# A minibinder for Pseudomonas single-stranded DNA-binding protein

The target is single-stranded DNA-binding protein from Pseudomonas.

Target sequence: MELKVEVEGIKKSGVSKSNTPYFILACYVVLPGVKHPQACDLFSDKALNPGTYDVPAAFSIKENRPHFELKLSEAKGSKIGQAA

Starting binder: SDVDKVTDKILDQNFKPFLKQVKKNEKFDGIEEEDARKQLRFVLKIHLSILKKENPKLFKKLFKNVKAEIVLKKDGSISITLIVDESQ

Structure prediction before any mutation:
């Protein structure tokens, strides 16, 4: 499945102890069964440009064990007109 | 909401082990505790919102006895498996 994530920009950034950058992206996400986009902050090892992304999500139920993972590193899409 | 109640229950039970993973992660060990808590809470909320829609009977069992396996991956992804077990 895919979740629609709107990236507004970088809320925070920093450097790990291993001297690698990290980012906290200010986003809005539309959740199943929720009418309005939900504001959230997402960790990333990359700075994503502002825009709308389709983000793959793994959801499954096997033997009464629900599993979920949001794969932000596999996000696709950006509207060109938003960068101007 | 009932999603928020279950979210906070699982979060409270699992945050300390998750924070240890954050502090050991080479890319994200600089993240502040409050930001780590907000991230885990939101990923849990997504998971439970989908579960409530997809399997409401299983969702309701989470108010009883539930365990979670939460893994912070090297790329920052958070993988969550809920274990709804009525045995022992």
């Amino acid at each position: 499945m895919e979740l629609k994530v709107e990236v507004e920009g970088i809320k925070k950034s920093g450097v790990s102890k291993s001297n690698t950058p990290y980012f906290i992206l200010a986003c809005y996400v539309v959740l199943p069964g929720v009418k309005h986009p939900q504001a959230c902050d997402l960790f990333s090892d990359k700075a994503l440009n502002p825009g709308t992304y389709d983000v793959p999500a793994a959801f499954s139920i096997k033997e009464n064990r629900p599993h979920f993972e949001l794969k932000l590193s596999e996000a696709k899409g950006s509207k060109i007109g938003q960068a101007a | 909401s009932d999603v928020d109640k279950v979210t906070d229950k699982i979060l409270d039970q699992n945050f300390k082990p998750f924070l240890k993973q954050v502090k050991k992660n080479e890319k994200f060990d600089g993240i502040e505790e409050e930001d780590a808590r907000k991230q885990l809470r939101f990923v849990l909320k997504i998971h439970l919102s989908i579960l409530k829609k997809e399997n409401p009977k299983l969702f309701k069992k989470l108010f009883k006895n539930v365990k979670a396996e939460i893994v912070l991956k090297k790329d920052g992804s958070i993988s969550i498996t809920l274990i709804v077990d009525e045995s022992q």

All structures and binding outcomes described here are computed predictions, not measurements.

## The second helix and its surroundings

The Q39H/K53I mutant shows improved predicted binding over the starting design. In the binder's second helix, His39 keeps the glutamine's packing against target Leu42 and Phe43 and adds a hydrogen bond to the Phe43 backbone. Farther along, Ile53 rests against target Pro32, which the lysine only grazed. Either the polar bond or the nonpolar contact could account for the gain. This mutant becomes the parent, the design on which further edits are made.

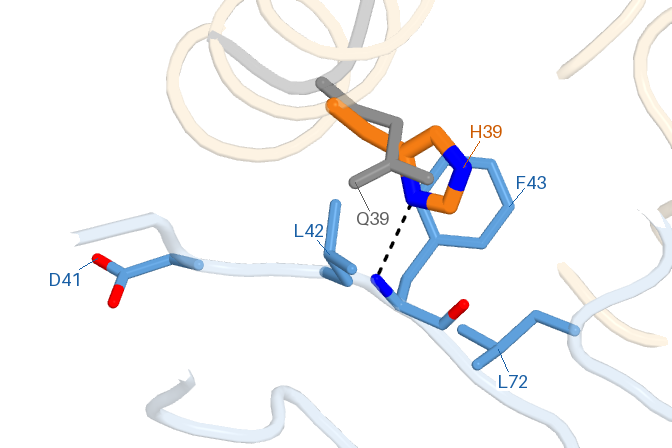
Q39H beside target Leu42 and Phe43, with the old side chain in gray, the new one in orange and target residues in blue. In every panel, a dashed line is a polar contact in that particular model; the description keeps to bonds found in a majority of the models.

N55D/K73R is predicted to be neutral for binding, and the parent stays. In the binder's first strand, arginine preserves the lysine's positive charge and its salt bridge to target Glu69. Binder loop position 55 only brushes target Ile61 with either side chain.

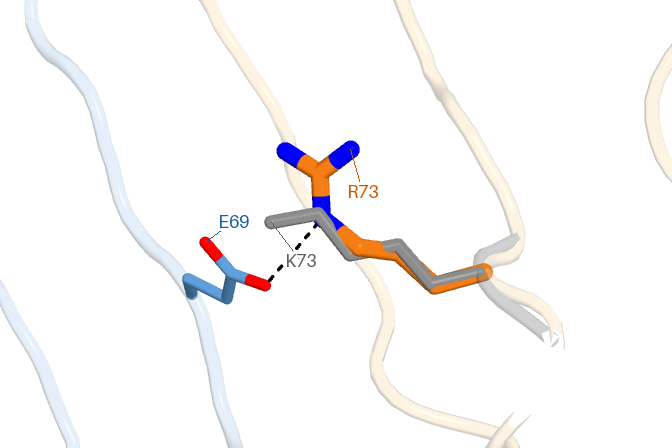
K73R next to target Glu69.

Judged against the parent, I31L/H39R confers greatly diminished predicted binding and is set aside. Binder Arg39 still bonds to the backbone of target Phe43 but gives up Leu42. In the preceding binder loop, Leu31 keeps target Tyr22 and loses Phe43, while binder Phe28 loses its packing on target Tyr22 and Ser44. A looser fit around this aromatic patch is a likely cause, though the edits cannot be separated.

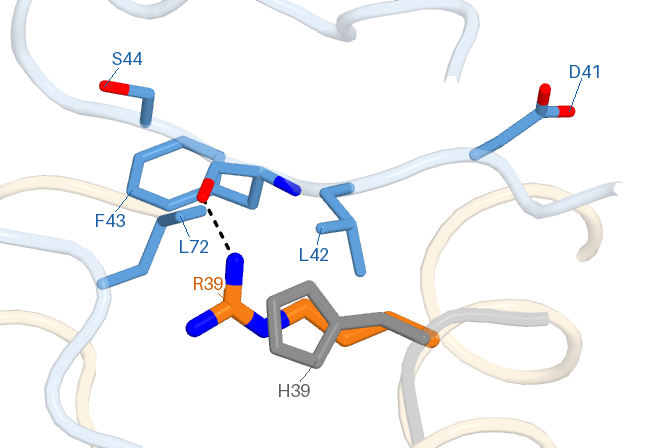
H39R near target Leu42, Phe43 and Ser44.

The V43M mutant shows improved binding in the predictions and becomes the new parent. Valine in the binder's second helix lay against target Phe68, whereas the longer, flexible methionine reaches target Leu70, which may fill this nonpolar area better. Elsewhere, binder His47 recovers a hydrogen bond to the backbone of target Pro66 that was lost with Q39H/K53I, and binder Ser77 gains one to target Glu69.

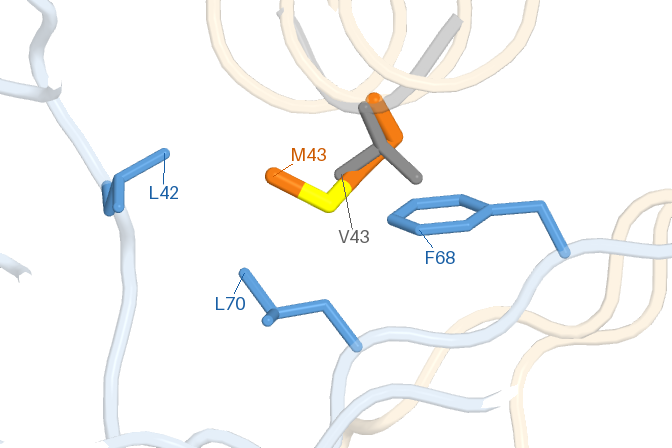
V43M among target Leu42, Phe68 and Leu70.

K38A is neutral for computed binding and is not kept. Shortening this helix lysine removes a salt bridge to target Asp41, but also a like charge near target Lys11, and binder Glu34 now pairs with target Lys12. These effects may roughly cancel.

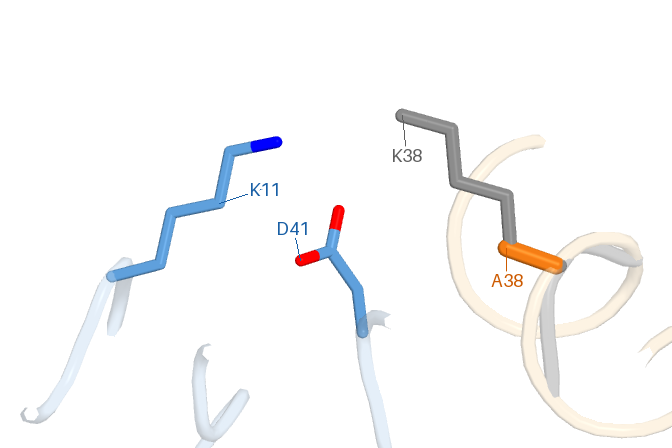
K38A with target Lys11 and Asp41.

## The strand pairing and the nonpolar face

Relative to the parent, I80Y confers much weaker predicted binding and is discarded. Position 80, in the binder's second strand, pairs backbone to backbone with target Phe68. Tyrosine keeps that bond and adds packing against the same residue, yet binder His47 loses its bond to target Pro66, and binder Leu72 and Lys73 lose packing on target Phe43 and Glu69, respectively. The bulky ring may gain its contact by disturbing the surrounding fit.

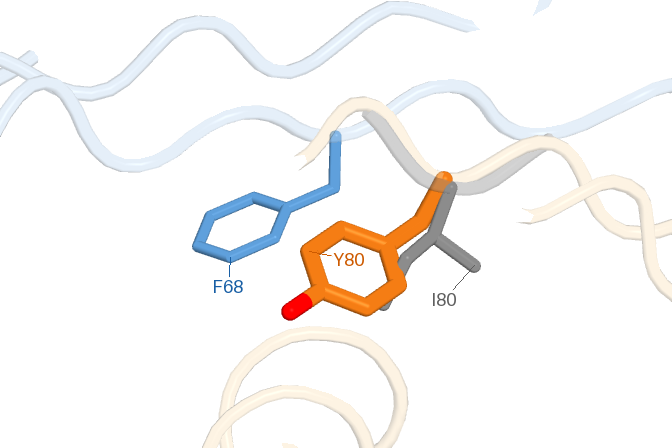
I80Y beside target Phe68.

The M43H mutant shows reduced predicted binding, so methionine stays. Where methionine pressed against target Leu70, histidine only skims target Leu42, Phe68 and Leu70. A stiffer, more polar side chain probably suits these hydrophobic neighbors poorly.

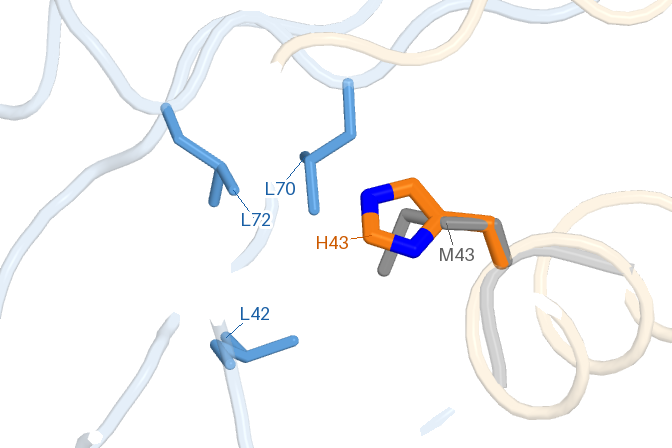
M43H near target Leu42, Leu70 and Leu72.

N55D on its own is expected to be neutral for binding and is not adopted. Asparagine and aspartate both make only glancing contact with target Ile61, so the added charge on this binder loop seems to have little to act on.

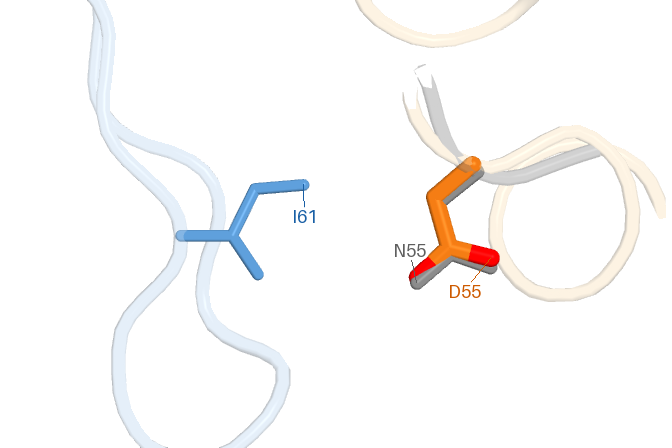
N55D next to target Ile61.

Compared with the parent, F42I/I78V confers essentially no change in modelled binding, and neither edit is retained. On the binder helix, Ile42 holds target Val29 and Cys40 but lacks the phenylalanine's reach to Leu31, Gln38 and Leu42. Binder strand position 78 touches the target only lightly before and after. The contacts do not explain why the lost packing costs so little.

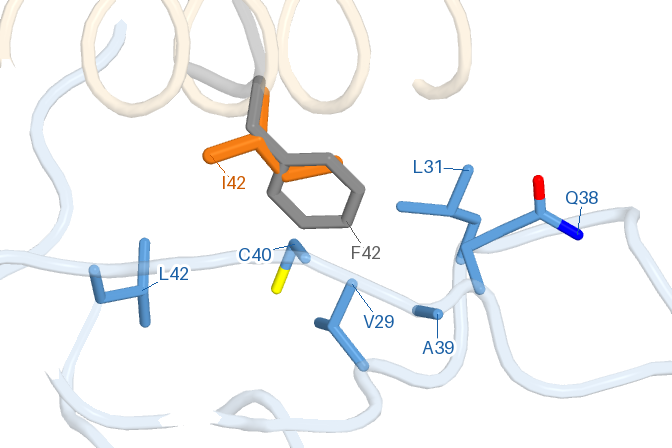
F42I among target Val29, Leu31, Gln38, Cys40 and Leu42.

## The loop beside the aromatic patch

The E32Y mutant shows about the same predicted binding, leaving the parent in place. Binder Glu32 forms a salt bridge with target Lys12, which tyrosine scarcely reaches. That pairing appears dispensable, perhaps because binder Asp35 also engages the lysine.

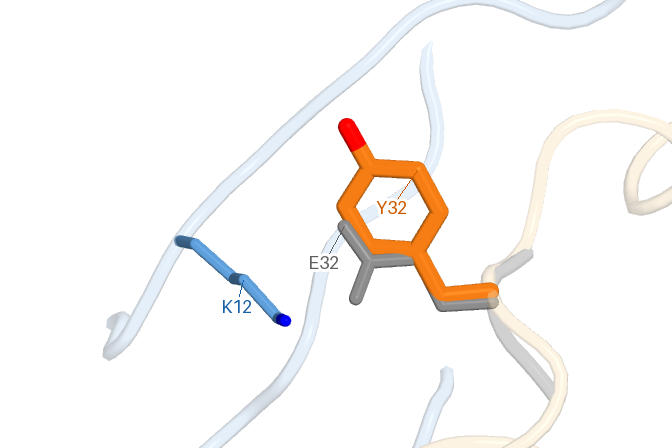
E32Y beside target Lys12.

F28L/E32L is unfavorable for predicted binding and is dropped. Binder Phe28 spreads across target Tyr22, Phe43, Ser44 and Asp45, of which leucine retains only Phe43. Binder Leu32 gives up the salt bridge to target Lys12. Since E32Y loses that bridge without evident cost, the missing aromatic ring is the likelier cause.

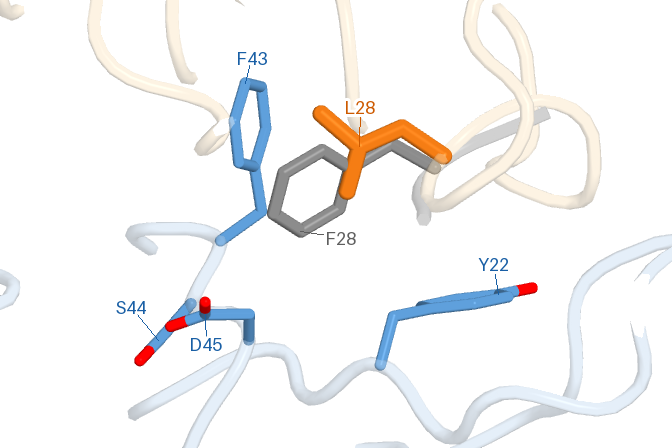
F28L with target Tyr22, Phe43, Ser44 and Asp45.

Set against the parent, D29N/I31F confers diminished computed binding and is not carried forward. Binder Asn29 preserves the aspartate's packing and hydrogen bond at target Lys17, and binder Phe31 adds target Ile24 to the isoleucine's contacts with Tyr22 and Phe43. However, binder Phe18 slips off target Phe43, and binder Phe28 off target Asp45. The larger ring may crowd its neighbors, although it is not tested alone.

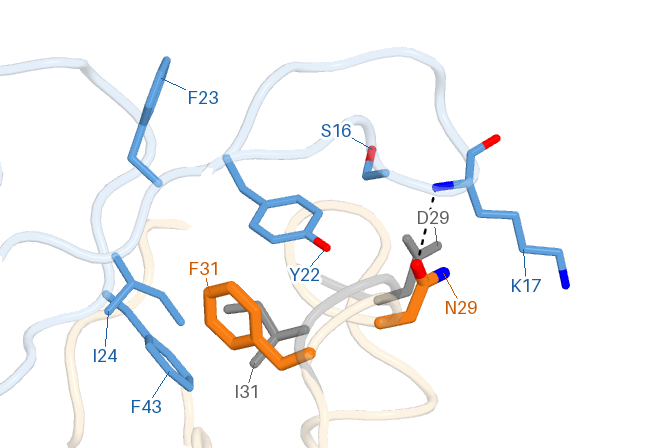
D29N/I31F near target Lys17, Tyr22, Ile24 and Phe43.

## The polar rim

The L58R/K73M mutant shows reduced binding in the predictions, and the parent stands. In the binder's third helix, Arg58 keeps the leucine's packing on target Asn64 and Pro66 and adds hydrogen bonds to Asn64. Uncharged binder Met73 forfeits the salt bridge to target Glu69, and binder His47 loses its bond to target Pro66. The new bonds apparently fail to offset the losses, but either edit could be responsible.

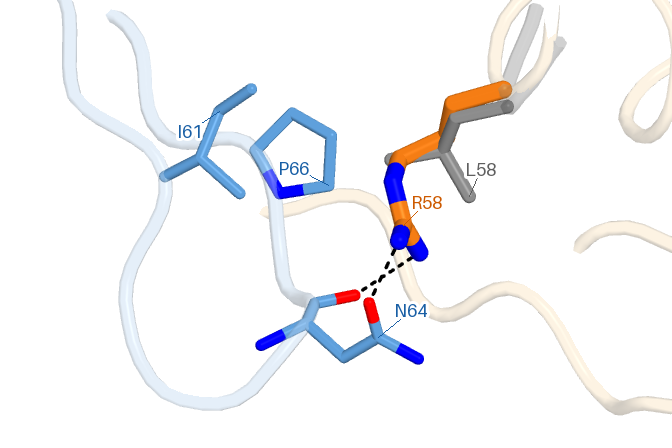
L58R beside target Ile61, Asn64 and Pro66.

D75W is neutral for predicted binding and is not kept. The binder's loop aspartate bonds to target Ser73 but lies near the like charge of target Glu74. Tryptophan instead lies against target Lys46, Leu72 and Ser73, with backbone hydrogen bonds to Ser44 and Asp45. Losses elsewhere, including binder Phe28 against target Tyr22, may balance these gains.

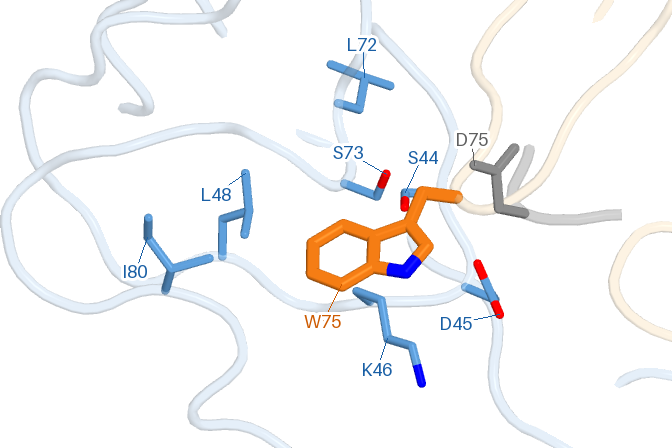
D75W near target Ser44, Asp45, Lys46, Leu72 and Ser73, with the old binder laid onto the new pose.

## The helix face and its flanking loop and strand

Judged against the parent, H39V/L51H confers greatly diminished predicted binding and is rejected. Binder Val39 touches target Asp41 and Phe43 but loses Leu42, and its side chain cannot hydrogen-bond to the Phe43 backbone. Binder His51 keeps the leucine's contacts with target Phe59 and Pro66 and adds Ile61, placing a polar ring among nonpolar groups. Both helix edits are plausible contributors.

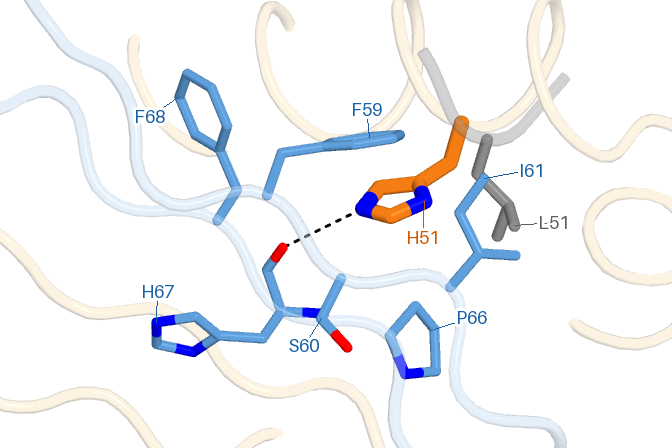
L51H among target Phe59, Ile61 and Pro66.

The D29W/K38R mutant shows reduced modelled binding and is set aside. Binder Trp29 still leans on target Lys17 but loses the aspartate's hydrogen bond to its backbone. Binder Arg38 remains near the positive target Lys11 without the salt bridge to Asp41. Unlike the alanine tried there, it may retain the repulsion while losing the attraction, though its share of the outcome is unknown.

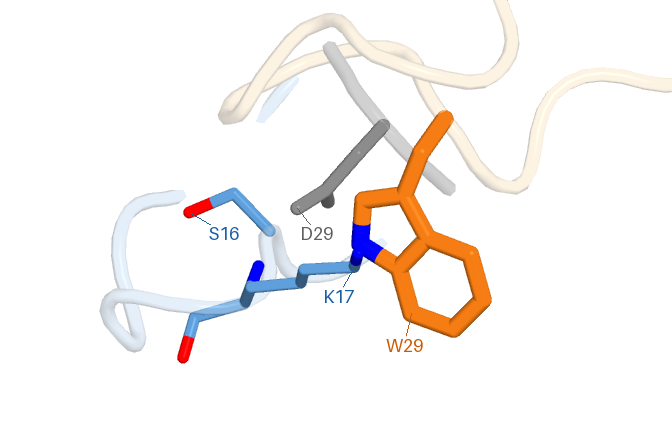
D29W beside target Ser16 and Lys17.

D35N/E54G is computed to be neutral for binding, so the parent is unchanged. Binder Asn35 stays against target Ile24 but loses the salt bridge to Lys12, and binder Gly54 gives up the glutamate's contact with target Phe59. Neither helix charge appears essential.

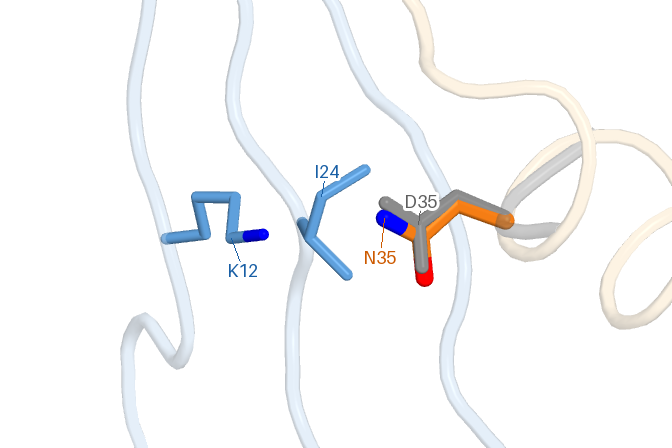
D35N with target Lys12 and Ile24.

Compared with the parent, I80K confers far weaker predicted binding and is discarded. The backbone pairing with target Phe68 survives, but binder His47 loses its bond to target Pro66, and binder Phe18 and Lys38 lose their contacts with target Phe43 and Asp41, respectively. Together with I80Y, this suggests that a compact, nonpolar side chain here helps hold the binder's contact surface in shape.

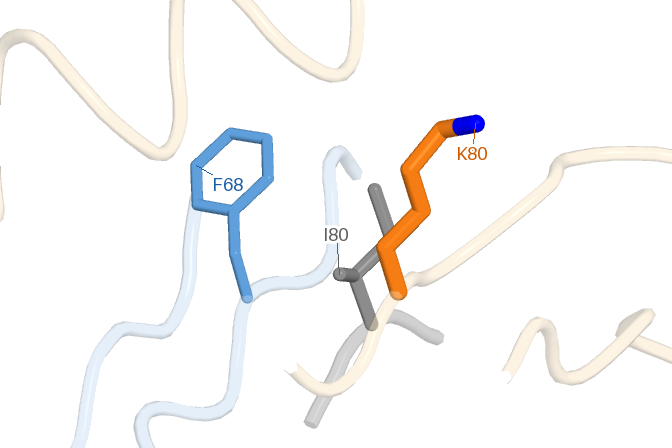
I80K next to target Phe68.

## The whole interface

The best design is the V43M mutant, which carries Q39H/V43M/K53I relative to the start. It is predicted to bind far better than the starting design, and its interface is modelled with confidence.

Final binder: SDVDKVTDKILDQNFKPFLKQVKKNEKFDGIEEEDARKHLRFMLKIHLSILKIENPKLFKKLFKNVKAEIVLKKDGSISITLIVDESQ

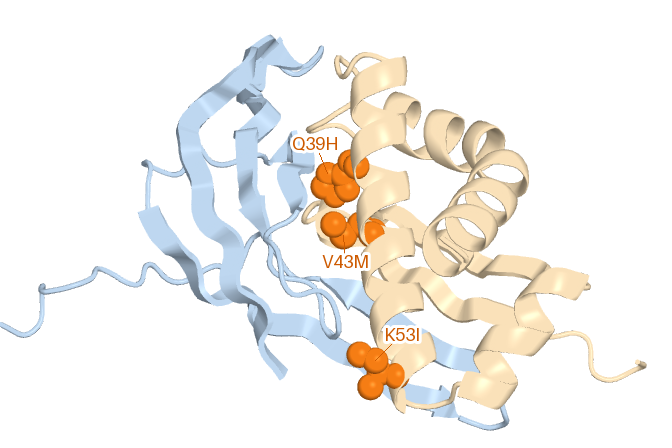
The final complex, with the target in pale blue, the binder in pale orange and the side chains that differ from the start as orange spheres.

The predictions favor a binder helix that lays nonpolar side chains across the target's strands. Methionine at binder position 43, reaching target Leu70, does better than valine or histidine and is the only gain traced to a single edit. Binder His39, which combines packing with a bond to the target backbone, and Ile53, against target Pro32, are favored as a pair. Binder Ile46, His47 and Ile50 also cover target Phe68, though they are never varied.

Beside the helix, the predictions favor isoleucine at binder position 80, where both a large aromatic and a charged side chain are very costly. Less directly, paired edits support keeping the binder's aromatic Phe28, aliphatic Ile31 and Leu51, and a positive residue at position 73 facing target Glu69.

Charges at binder positions 32, 35, 38, 54 and 75 can be removed in the ways tried with little predicted effect. The edits to avoid are those that put polar groups on the nonpolar face or add a local contact at the expense of the surrounding fit.